# Antibody Fv design against a cobalamin binding intrinsic factor-like protein

The starting design is an antibody Fv whose heavy-chain and light-chain loops both rest against the target, a cobalamin binding intrinsic factor-like protein from *Pseudoliparis swirei* (possibly a single domain of it). Every structure and effect described here is computed rather than measured.

Target sequence: MATLLPAALLLLLLPGSPAQDPKQTPFSIMVSNSVKHTASRTFKASVSPGGILLGGMRRLQDSDDGFRFKYTEDVNYGPFLESVNGLAGCHDHRTYWELLVQKPNSHAIPLNVGIGCYIPSAGDVIILNFTKY

Starting design: VH: EVQLVESGGGLVQPGGSLRLSCAASGFTISSYWMHWVRQAPGKGLEWVASINPGSGSTYYADSVKGRFTISADTSKNTAYLQMNSLRAEDTAVYYCARGQPVGTQNPSQRFDYWGQGTLVTVSS VL: DIQMTQSPSSLSASVGDRVTITCRASQSIGYFLAWYQQKPGKAPKLLIYSAVSLQSGVPSRFSGSRSGTDFTLTISSLQPEDFATYYCQQGPFFDPILTFGQGTKVEIK

Backbone model:
């Protein structure tokens, strides 16, 4: 049987593989750009139960070369998402990375906390959208 | 129960000073942005000043910059507004309001708890 | 500073009516908008934050929406306790300057 099930069995033989991890909360990260209207990309992500979005973003970056991000520690706002895939927000052009969540069967809404505070639920689509403010 | 209680309002002559206090209970002010918002009689709401008591960062409306000072004493769980060089146009009810938790990237500033206000009247 | 133009300045409506109130921002403010209700002699009460999110304890007849720089508060079926003045408020996080709209008074017809 040459299916995902055999691959999952092989992963049980490798320490630290995702298939061997404790129960994970699956969610998605979508990267979009409302300034240039480029095509969006969606990535599969996960966190340990109760894990924060920043942790899920770090795990995704470590496992997928197509996703990179940088953040700064802000005295007022905590971990502040500065750039995604080399595209940085810029105060002079009034651009930034907007954080939204789309829950199953719902419209996307703004996150009310940042990447250092949000705890993803299963099936969440976290939208990182480059936009003007 | 979250509560904000303003005090220190009163009648003052132009050029005078007052210090308003906002005593908070049911939460720790160092964890939240704190704000002063005023409302002149028969008029709309006007933001005055904001503080992050944890970082000490402060912001002021242009109409009060250089005359008013927002501060906080986290050991007393109290925010303050020092008002100097008062003018007739500063006459208003002054509300203390709790803002967003500190340390969030998307601080859509929102004032989820308000005090009942304290009246400041500036007249000769 | 960002200007918030709220309209109408007042309106008359009957219990059961659908009421809409708008705010227009002078430039993009993303979703950084809140709506408040204020009754005479009382402090304002938060209704909607982040343009579209209903505050806990607020009846579901209140909703918020955004189209570009235009923001709408809707009361789907006006109740006697909804006769009040409504304010929008903006505060983008890159600019800590906060601005309120001028207010909309909702009166009984």
């Amino acid at each position: 049987m040459a299916t995902l099930l055999p691959a999952a069995l092989l992963l049980l033989l490798l320490p630290g593989s995702p298939a061997q991890d404790p129960k994970q909360t699956p969610f998605s990260i979508m990267v979009s750009n409302s300034v240039k209207h480029t095509a969006s990309r969606t990535f599969k992500a996960s966190v340990s139960p109760g894990g924060i979005l920043l942790g899920g973003m770090r795990r995704l970056q470590d496992s997928d070369d197509g996703f990179r991000f940088k953040y700064t520690e802000d005295v007022n706002y905590g971990p502040f998402l500065e750039s995604v895939n080399g595209l940085a927000g810029c105060h002079d052009h009034r651009t930034y990375w907007e954080l939204l969540v789309q829950k199953p069967n719902s419209h996307a809404i703004p996150l009310n906390v940042g990447i250092g505070c949000y705890i993803p639920s299963a099936g969440d689509v976290i939208i990182l959208n480059f936009t003007k403010y | 129960e979250v509560q904000l209680v303003e005090s220190g309002g009163g009648l003052v002559q132009p050029g005078g000073s007052l210090r308003l206090s906002c005593a908070a209970s049911g939460f720790t002010i160092s964890s939240y942005w704190m704000h002063w918002v005023r409302q002149a009689p028969g008029k709309g709401l006007e933001w005055v000043a904001s503080i992050n008591p944890g970082s000490g960062s402060t912001y002021y409306a242009d109409s009060v910059k250089g005359r008013f000072t927002i501060s906080a004493d986290t050991s007393k769980n109290t925010a303050y507004l020092q008002m100097n060089s008062l003018r007739a146009e500063d006459t208003a009810v002054y509300y203390c309001a709790r803002g967003q938790p500190v340390g969030t990237q998307n601080p859509s500033q929102r004032f989820d708890y308000w005090g009942q206000g304290t009246l400041v009247t500036v007249s000769s | 500073d960002i200007q918030m133009t709220q309209s109408p300045s007042s309106l008359s409506a009957s219990v059961g009516d659908r009421v809409t109130i708008t705010c227009r921002a002078s430039q993009s403010i993303g979703y950084f908008l809140a709506w408040y209700q204020q009754k005479p002699g009382k402090a304002p009460k938060l209704l909607i934050y982040s343009a579209v999110s209903l505050q806990s304890g607020v009846p579901s007849r209140f909703s918020g929406s955004r189209s570009g720089t235009d923001f709408t508060l809707t009361i789907s079926s006006l109740q006697p306790e909804d006769f009040a003045t409504y304010y929008c408020q903006q505060g983008p996080f890159f600019d800590p300057i906060l601005t309120f709209g001028q207010g909309t008074k909702v009166e009984i017809k």

Residues are numbered sequentially along each chain, without an antibody numbering scheme. Heavy-chain W33, N52, S55 and S57 gather around target N76, while CDR-H3 runs alongside target N76 and Y77, pairing backbone to backbone. Light-chain F32, F93 and F94 cover an aromatic patch formed by target F80, Y96 and Y133. Light-chain S50 and V52 meet the target loop at P110 and I109.

## Trial 1: heavy-chain V to Q at position 102

Heavy-chain V102, in CDR-H3, only grazes target N76. With glutamine in its place, the design ranks worse than the start, which remains the current lead. Q102 makes the same marginal contact, so the interface offers no clear explanation for the drop.

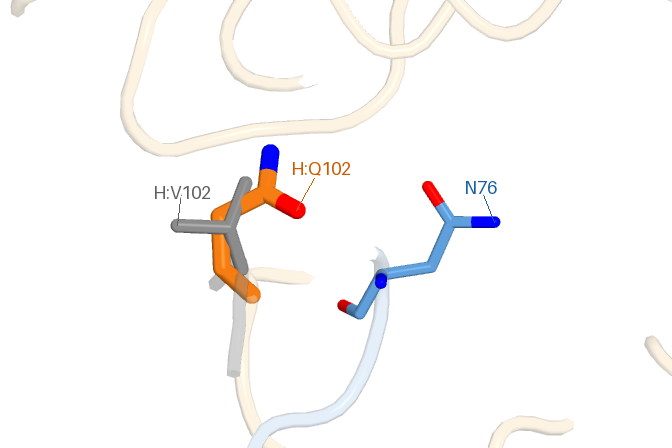
Heavy-chain V to Q at position 102 beside target N76, with the old side chain in gray, the new one in orange and target residues in blue. The close-ups each come from a single predicted structure, whose polar contacts are dashed; some don't hold up in repeat predictions, and the text doesn't count them.

## Trial 2: light-chain S to R at position 53

Light-chain S53, in CDR-L2, just brushes target I109. Arginine here improves the modelled interface, and the variant becomes the current lead.

R53 lies against target I109 and N112 and hydrogen-bonds to the backbone of P110. Its length probably lets it engage a loop that serine hardly reaches. Elsewhere, CDR-H3 gains hydrogen bonds to target G114 and light-chain D95 forms a salt bridge with target R94, while some packing against target Y77 and Y96 is lost.

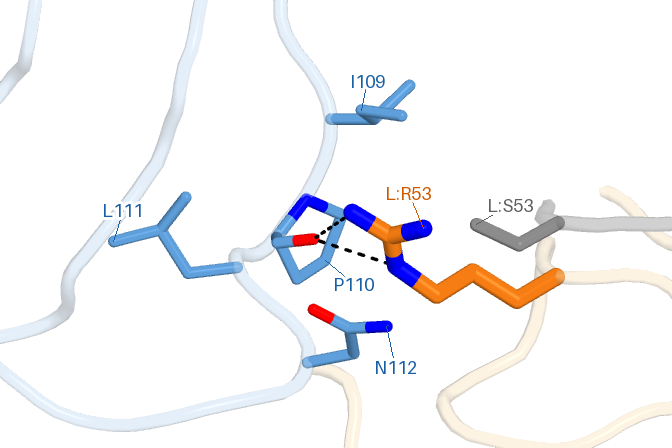
Light-chain S to R at position 53, with target I109, P110, L111 and N112.

## Trial 3: light-chain V to N at position 52

Light-chain V52 rests against target I109. Predicted affinity falls sharply with asparagine, and the valine stays. The variant has no reliable pose from which to read contacts, but a polar amide is plausibly a poor partner for the hydrophobic isoleucine.

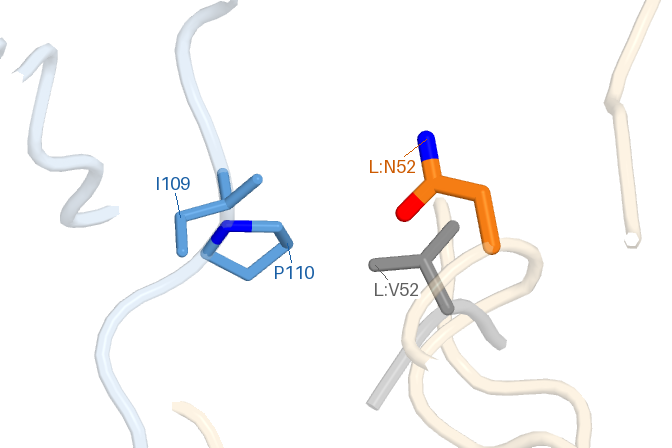
Light-chain V to N at position 52, with target I109 and P110.

## Trial 4: light-chain F to E at position 32

Light-chain F32, in CDR-L1, nestles against target Y96 and Y133. Glutamate is predicted to destabilize the complex severely, so the current lead is unchanged. This variant cannot be placed on the target with confidence. The likely cost is losing an aromatic ring and putting a water-seeking charge against the tyrosines.

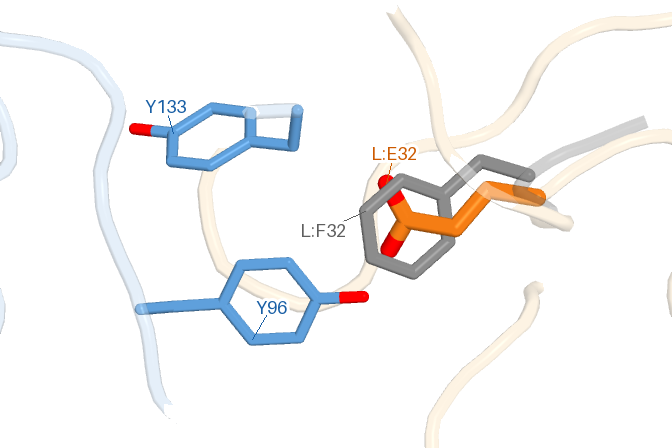
Light-chain F to E at position 32, overlaid on the current lead's pose, with target Y96 and Y133.

## Trial 5: light-chain R to H at position 53

Light-chain R53 contacts target I109 and N112 and bonds to the P110 backbone. The histidine variant ranks far worse, and arginine is retained.

H53 keeps the hydrogen bond but loses the packing, and heavy-chain contacts with target V75, Y77 and G114 also drop away. The bond alone is evidently insufficient, which suggests that arginine's long, flexible chain matters.

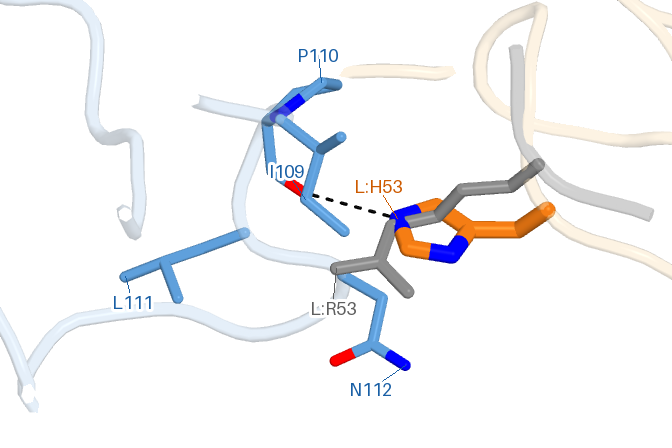
Light-chain R to H at position 53, with target I109, P110, L111 and N112.

## Trial 6: heavy-chain Q to G at position 105

Heavy-chain Q105 pairs through its backbone with target Y77 and G114, while its side chain leans on F80 and bonds to the L81 backbone. Predicted affinity rises with glycine, and this design takes over as the current lead.

G105 keeps only the pairing with target Y77, but its neighbours settle in. Heavy-chain T104 now bonds to target G114 through its own backbone and touches C117, and heavy-chain N106 packs against target N112. Light-chain F93 loses its backbone bond to target Y77. Removing the side chain may let CDR-H3 fit more closely, outweighing what glutamine supplied.

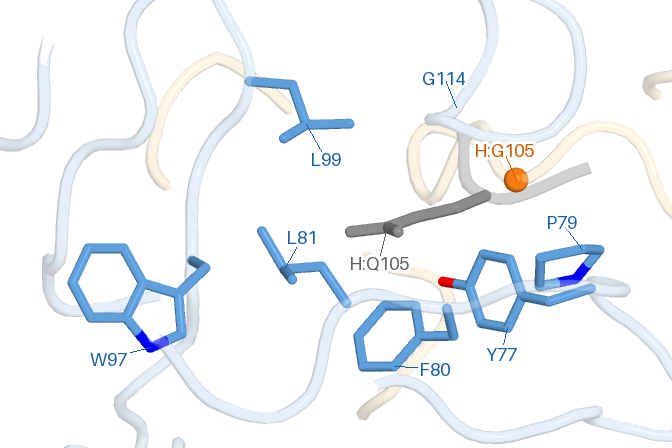
Heavy-chain Q to G at position 105, with target Y77, P79, F80, L81, W97, L99 and G114.

## Trial 7: light-chain F to L at position 93

Light-chain F93, in CDR-L3, sits against target Y77. Leucine leaves the ranking about level and is not carried forward. L93 hardly reaches the tyrosine, so close packing here seems to contribute little.

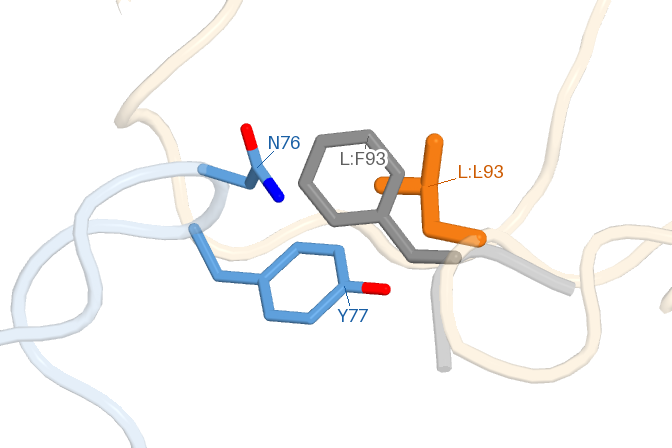
Light-chain F to L at position 93, with target N76 and Y77.

## Trial 8: light-chain F to I at position 93

The same light-chain phenylalanine, in contact with target Y77, is exchanged for isoleucine. Predicted affinity is essentially unchanged, and F93 stays. I93 preserves the packing and adds a backbone hydrogen bond to Y77, with no evident benefit. The position appears to tolerate several hydrophobic shapes.

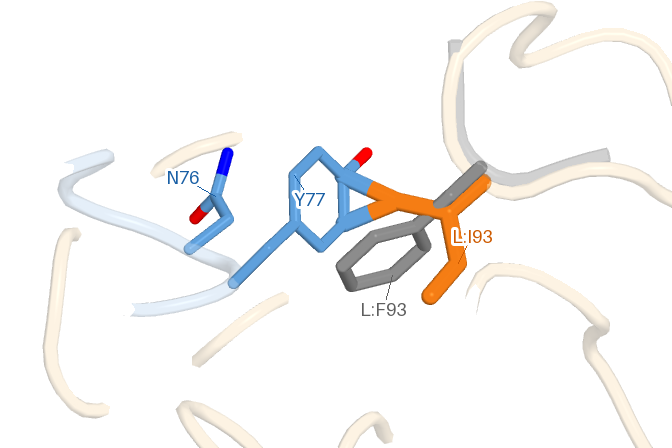
Light-chain F to I at position 93, with target N76 and Y77.

## Trial 9: heavy-chain T to G at position 104

Heavy-chain T104 makes backbone hydrogen bonds with target Y77 and G114 and touches C117. The modelled interface deteriorates with glycine, so the current lead keeps its threonine.

G104 retains only the bond to target G114, although light-chain F93 regains its bond to target Y77. Threonine's branched side chain probably both fills the space by C117 and steadies the loop backbone.

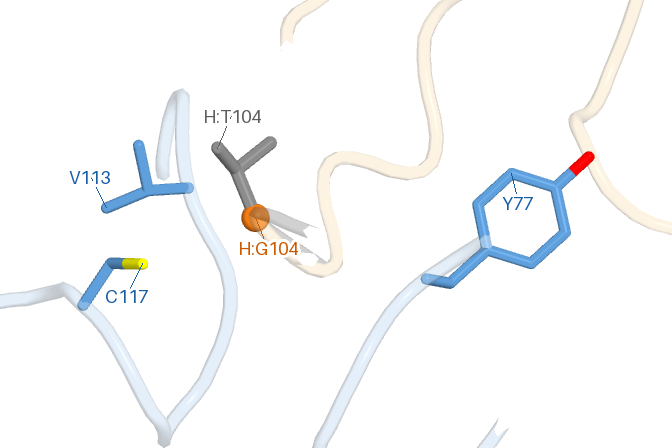
Heavy-chain T to G at position 104, with target Y77, V113 and C117.

## Trial 10: heavy-chain S to I at position 55

Heavy-chain S55, in CDR-H2, touches target V75 and hydrogen-bonds to N76. Isoleucine ranks worse and is set aside. I55 still meets V75 but has no hydroxyl to offer N76. That lost bond is the likely cost, and a restored backbone bond from light-chain F93 to target Y77 does not make up for it.

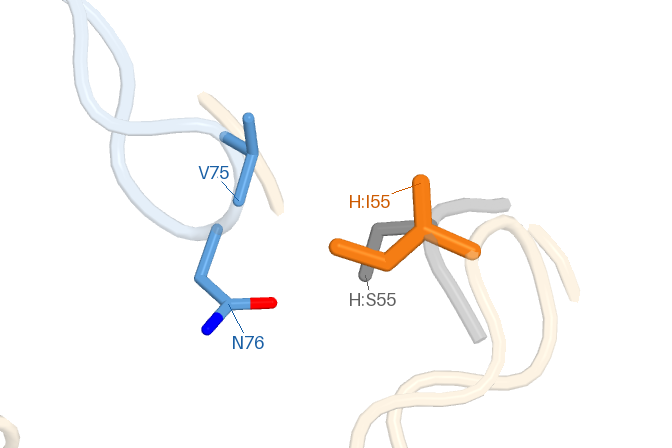
Heavy-chain S to I at position 55, with target V75 and N76.

## Trial 11: heavy-chain G to N at position 105

Heavy-chain G105 meets the target only through backbone pairing with Y77. With asparagine, predicted affinity falls steeply, and glycine remains.

N105 keeps that pairing, adds hydrogen bonds to the backbones of target P79 and I115, and presses against P79 and G114. However, heavy-chain T104 loses touch with target C117. As with glutamine, a side chain here may hold the loop away from its preferred fit, whatever contacts it adds.

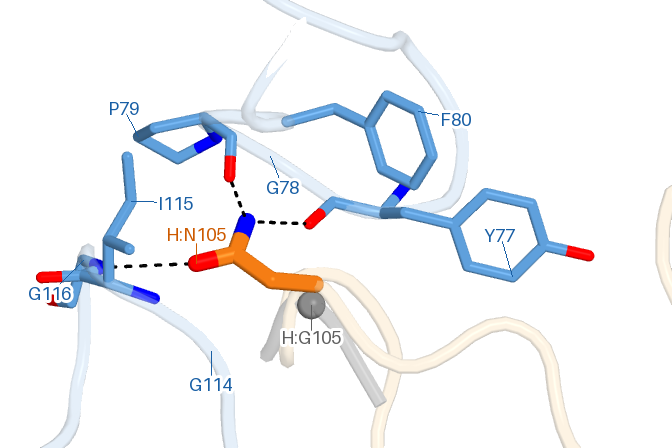
Heavy-chain G to N at position 105, with target Y77, G78, P79, F80, G114, I115 and G116.

## Trial 12: heavy-chain S to D at position 55

Heavy-chain S55, which contacts target V75 and bonds to N76, is changed to aspartate. The modelled interface deteriorates greatly, and the current lead stands.

D55 loses both interactions and only skims target N76. Heavy-chain W33 and S57 also let go of N76, while heavy-chain N52, G54 and V102 make new contacts with it. Neither replacement reproduces serine's hydrogen bond, and the charge may further disturb the arrangement around N76.

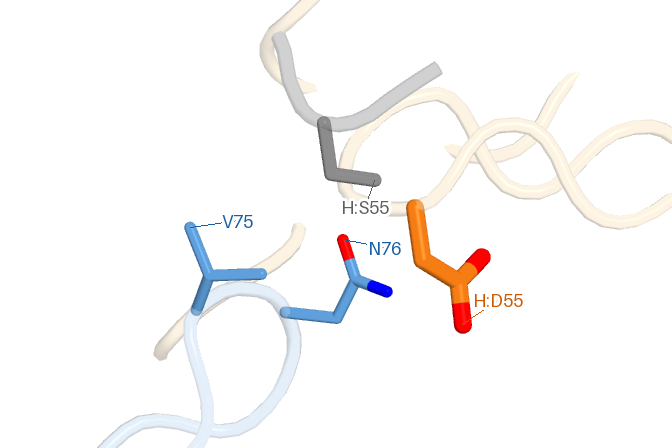
Heavy-chain S to D at position 55, with target V75 and N76.

## Trial 13: heavy-chain N to S at position 106

Heavy-chain N106 lies against target N112 and hydrogen-bonds to its backbone. Serine ranks about the same and is not adopted. S106 keeps the bond without the packing, and heavy-chain G105 gains a hydrogen bond to target Y77. These small changes may offset each other.

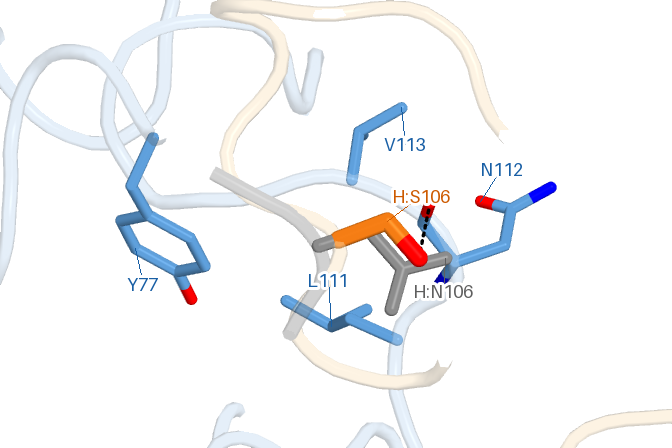
Heavy-chain N to S at position 106, with target Y77, L111, N112 and V113.

## Trial 14: heavy-chain N to D at position 106

Heavy-chain N106, packed against target N112 and bonded to its backbone, is replaced by the similarly shaped aspartate. The edit is predicted to stabilize the complex and joins the current lead.

D106 keeps the packing but loses the hydrogen bond. Meanwhile, light-chain framework residue Y49 bonds to target N112, light-chain P92 meets target Y133, and light-chain F93 recovers its backbone bond to target Y77. The gain may come from these light-chain adjustments, since aspartate's own contacts do not explain it.

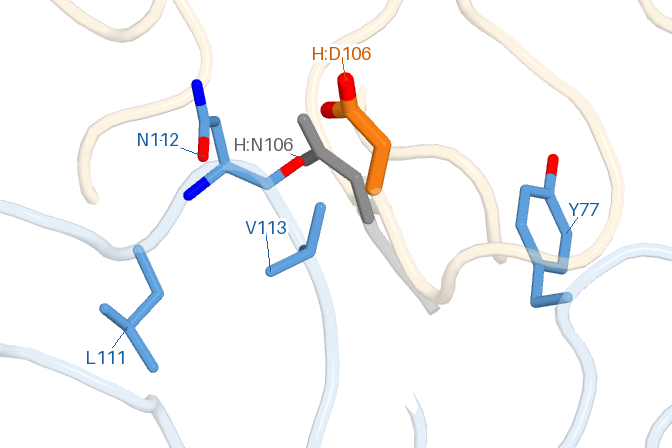
Heavy-chain N to D at position 106, with target Y77, L111, N112 and V113.

## The final design

The best design overall carries light-chain S to R at position 53, heavy-chain Q to G at position 105 and heavy-chain N to D at position 106. It ranks far better than the start, and its interface is predicted with confidence.

Final design: VH: EVQLVESGGGLVQPGGSLRLSCAASGFTISSYWMHWVRQAPGKGLEWVASINPGSGSTYYADSVKGRFTISADTSKNTAYLQMNSLRAEDTAVYYCARGQPVGTGDPSQRFDYWGQGTLVTVSS VL: DIQMTQSPSSLSASVGDRVTITCRASQSIGYFLAWYQQKPGKAPKLLIYSAVRLQSGVPSRFSGSRSGTDFTLTISSLQPEDFATYYCQQGPFFDPILTFGQGTKVEIK

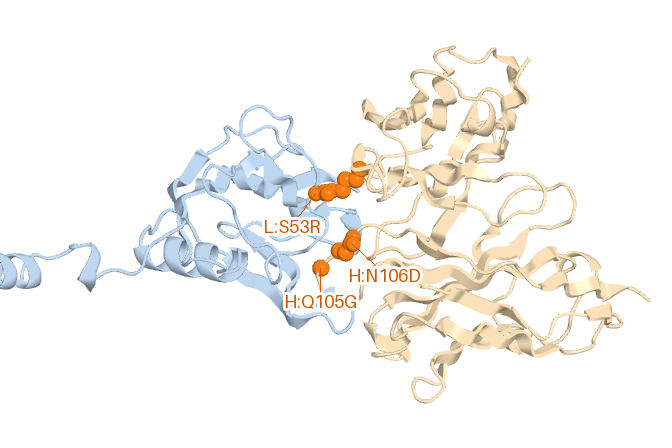
The whole final complex, with the target in pale blue, the binder in pale orange and side chains that differ from the start as orange spheres.

## What this target wants from a binder

Around target V75 and N76, the predictions favor a small hydroxyl side chain at heavy-chain position 55, alongside heavy-chain W33, N52 and S57. Along target Y77, G114 and C117, they favor close backbone pairing by CDR-H3, with threonine at heavy-chain position 104 and glycine at 105. Aspartate is preferred at heavy-chain position 106, beside target N112.

The target loop from I109 to N112 is best matched, in these models, by hydrophobic valine at light-chain position 52 and long arginine at 53. Target Y96 and Y133 suit an aromatic ring at light-chain position 32, supported by light-chain F94. Light-chain position 93 accepts phenylalanine, leucine or isoleucine about equally.

The predictions disfavor polar or charged replacements at light-chain positions 32 and 52, and shorter side chains at 53. On the heavy chain, they disfavor bulk or charge at position 55, glutamine at 102, glycine at 104 and amide side chains at 105, even when those amides add hydrogen bonds.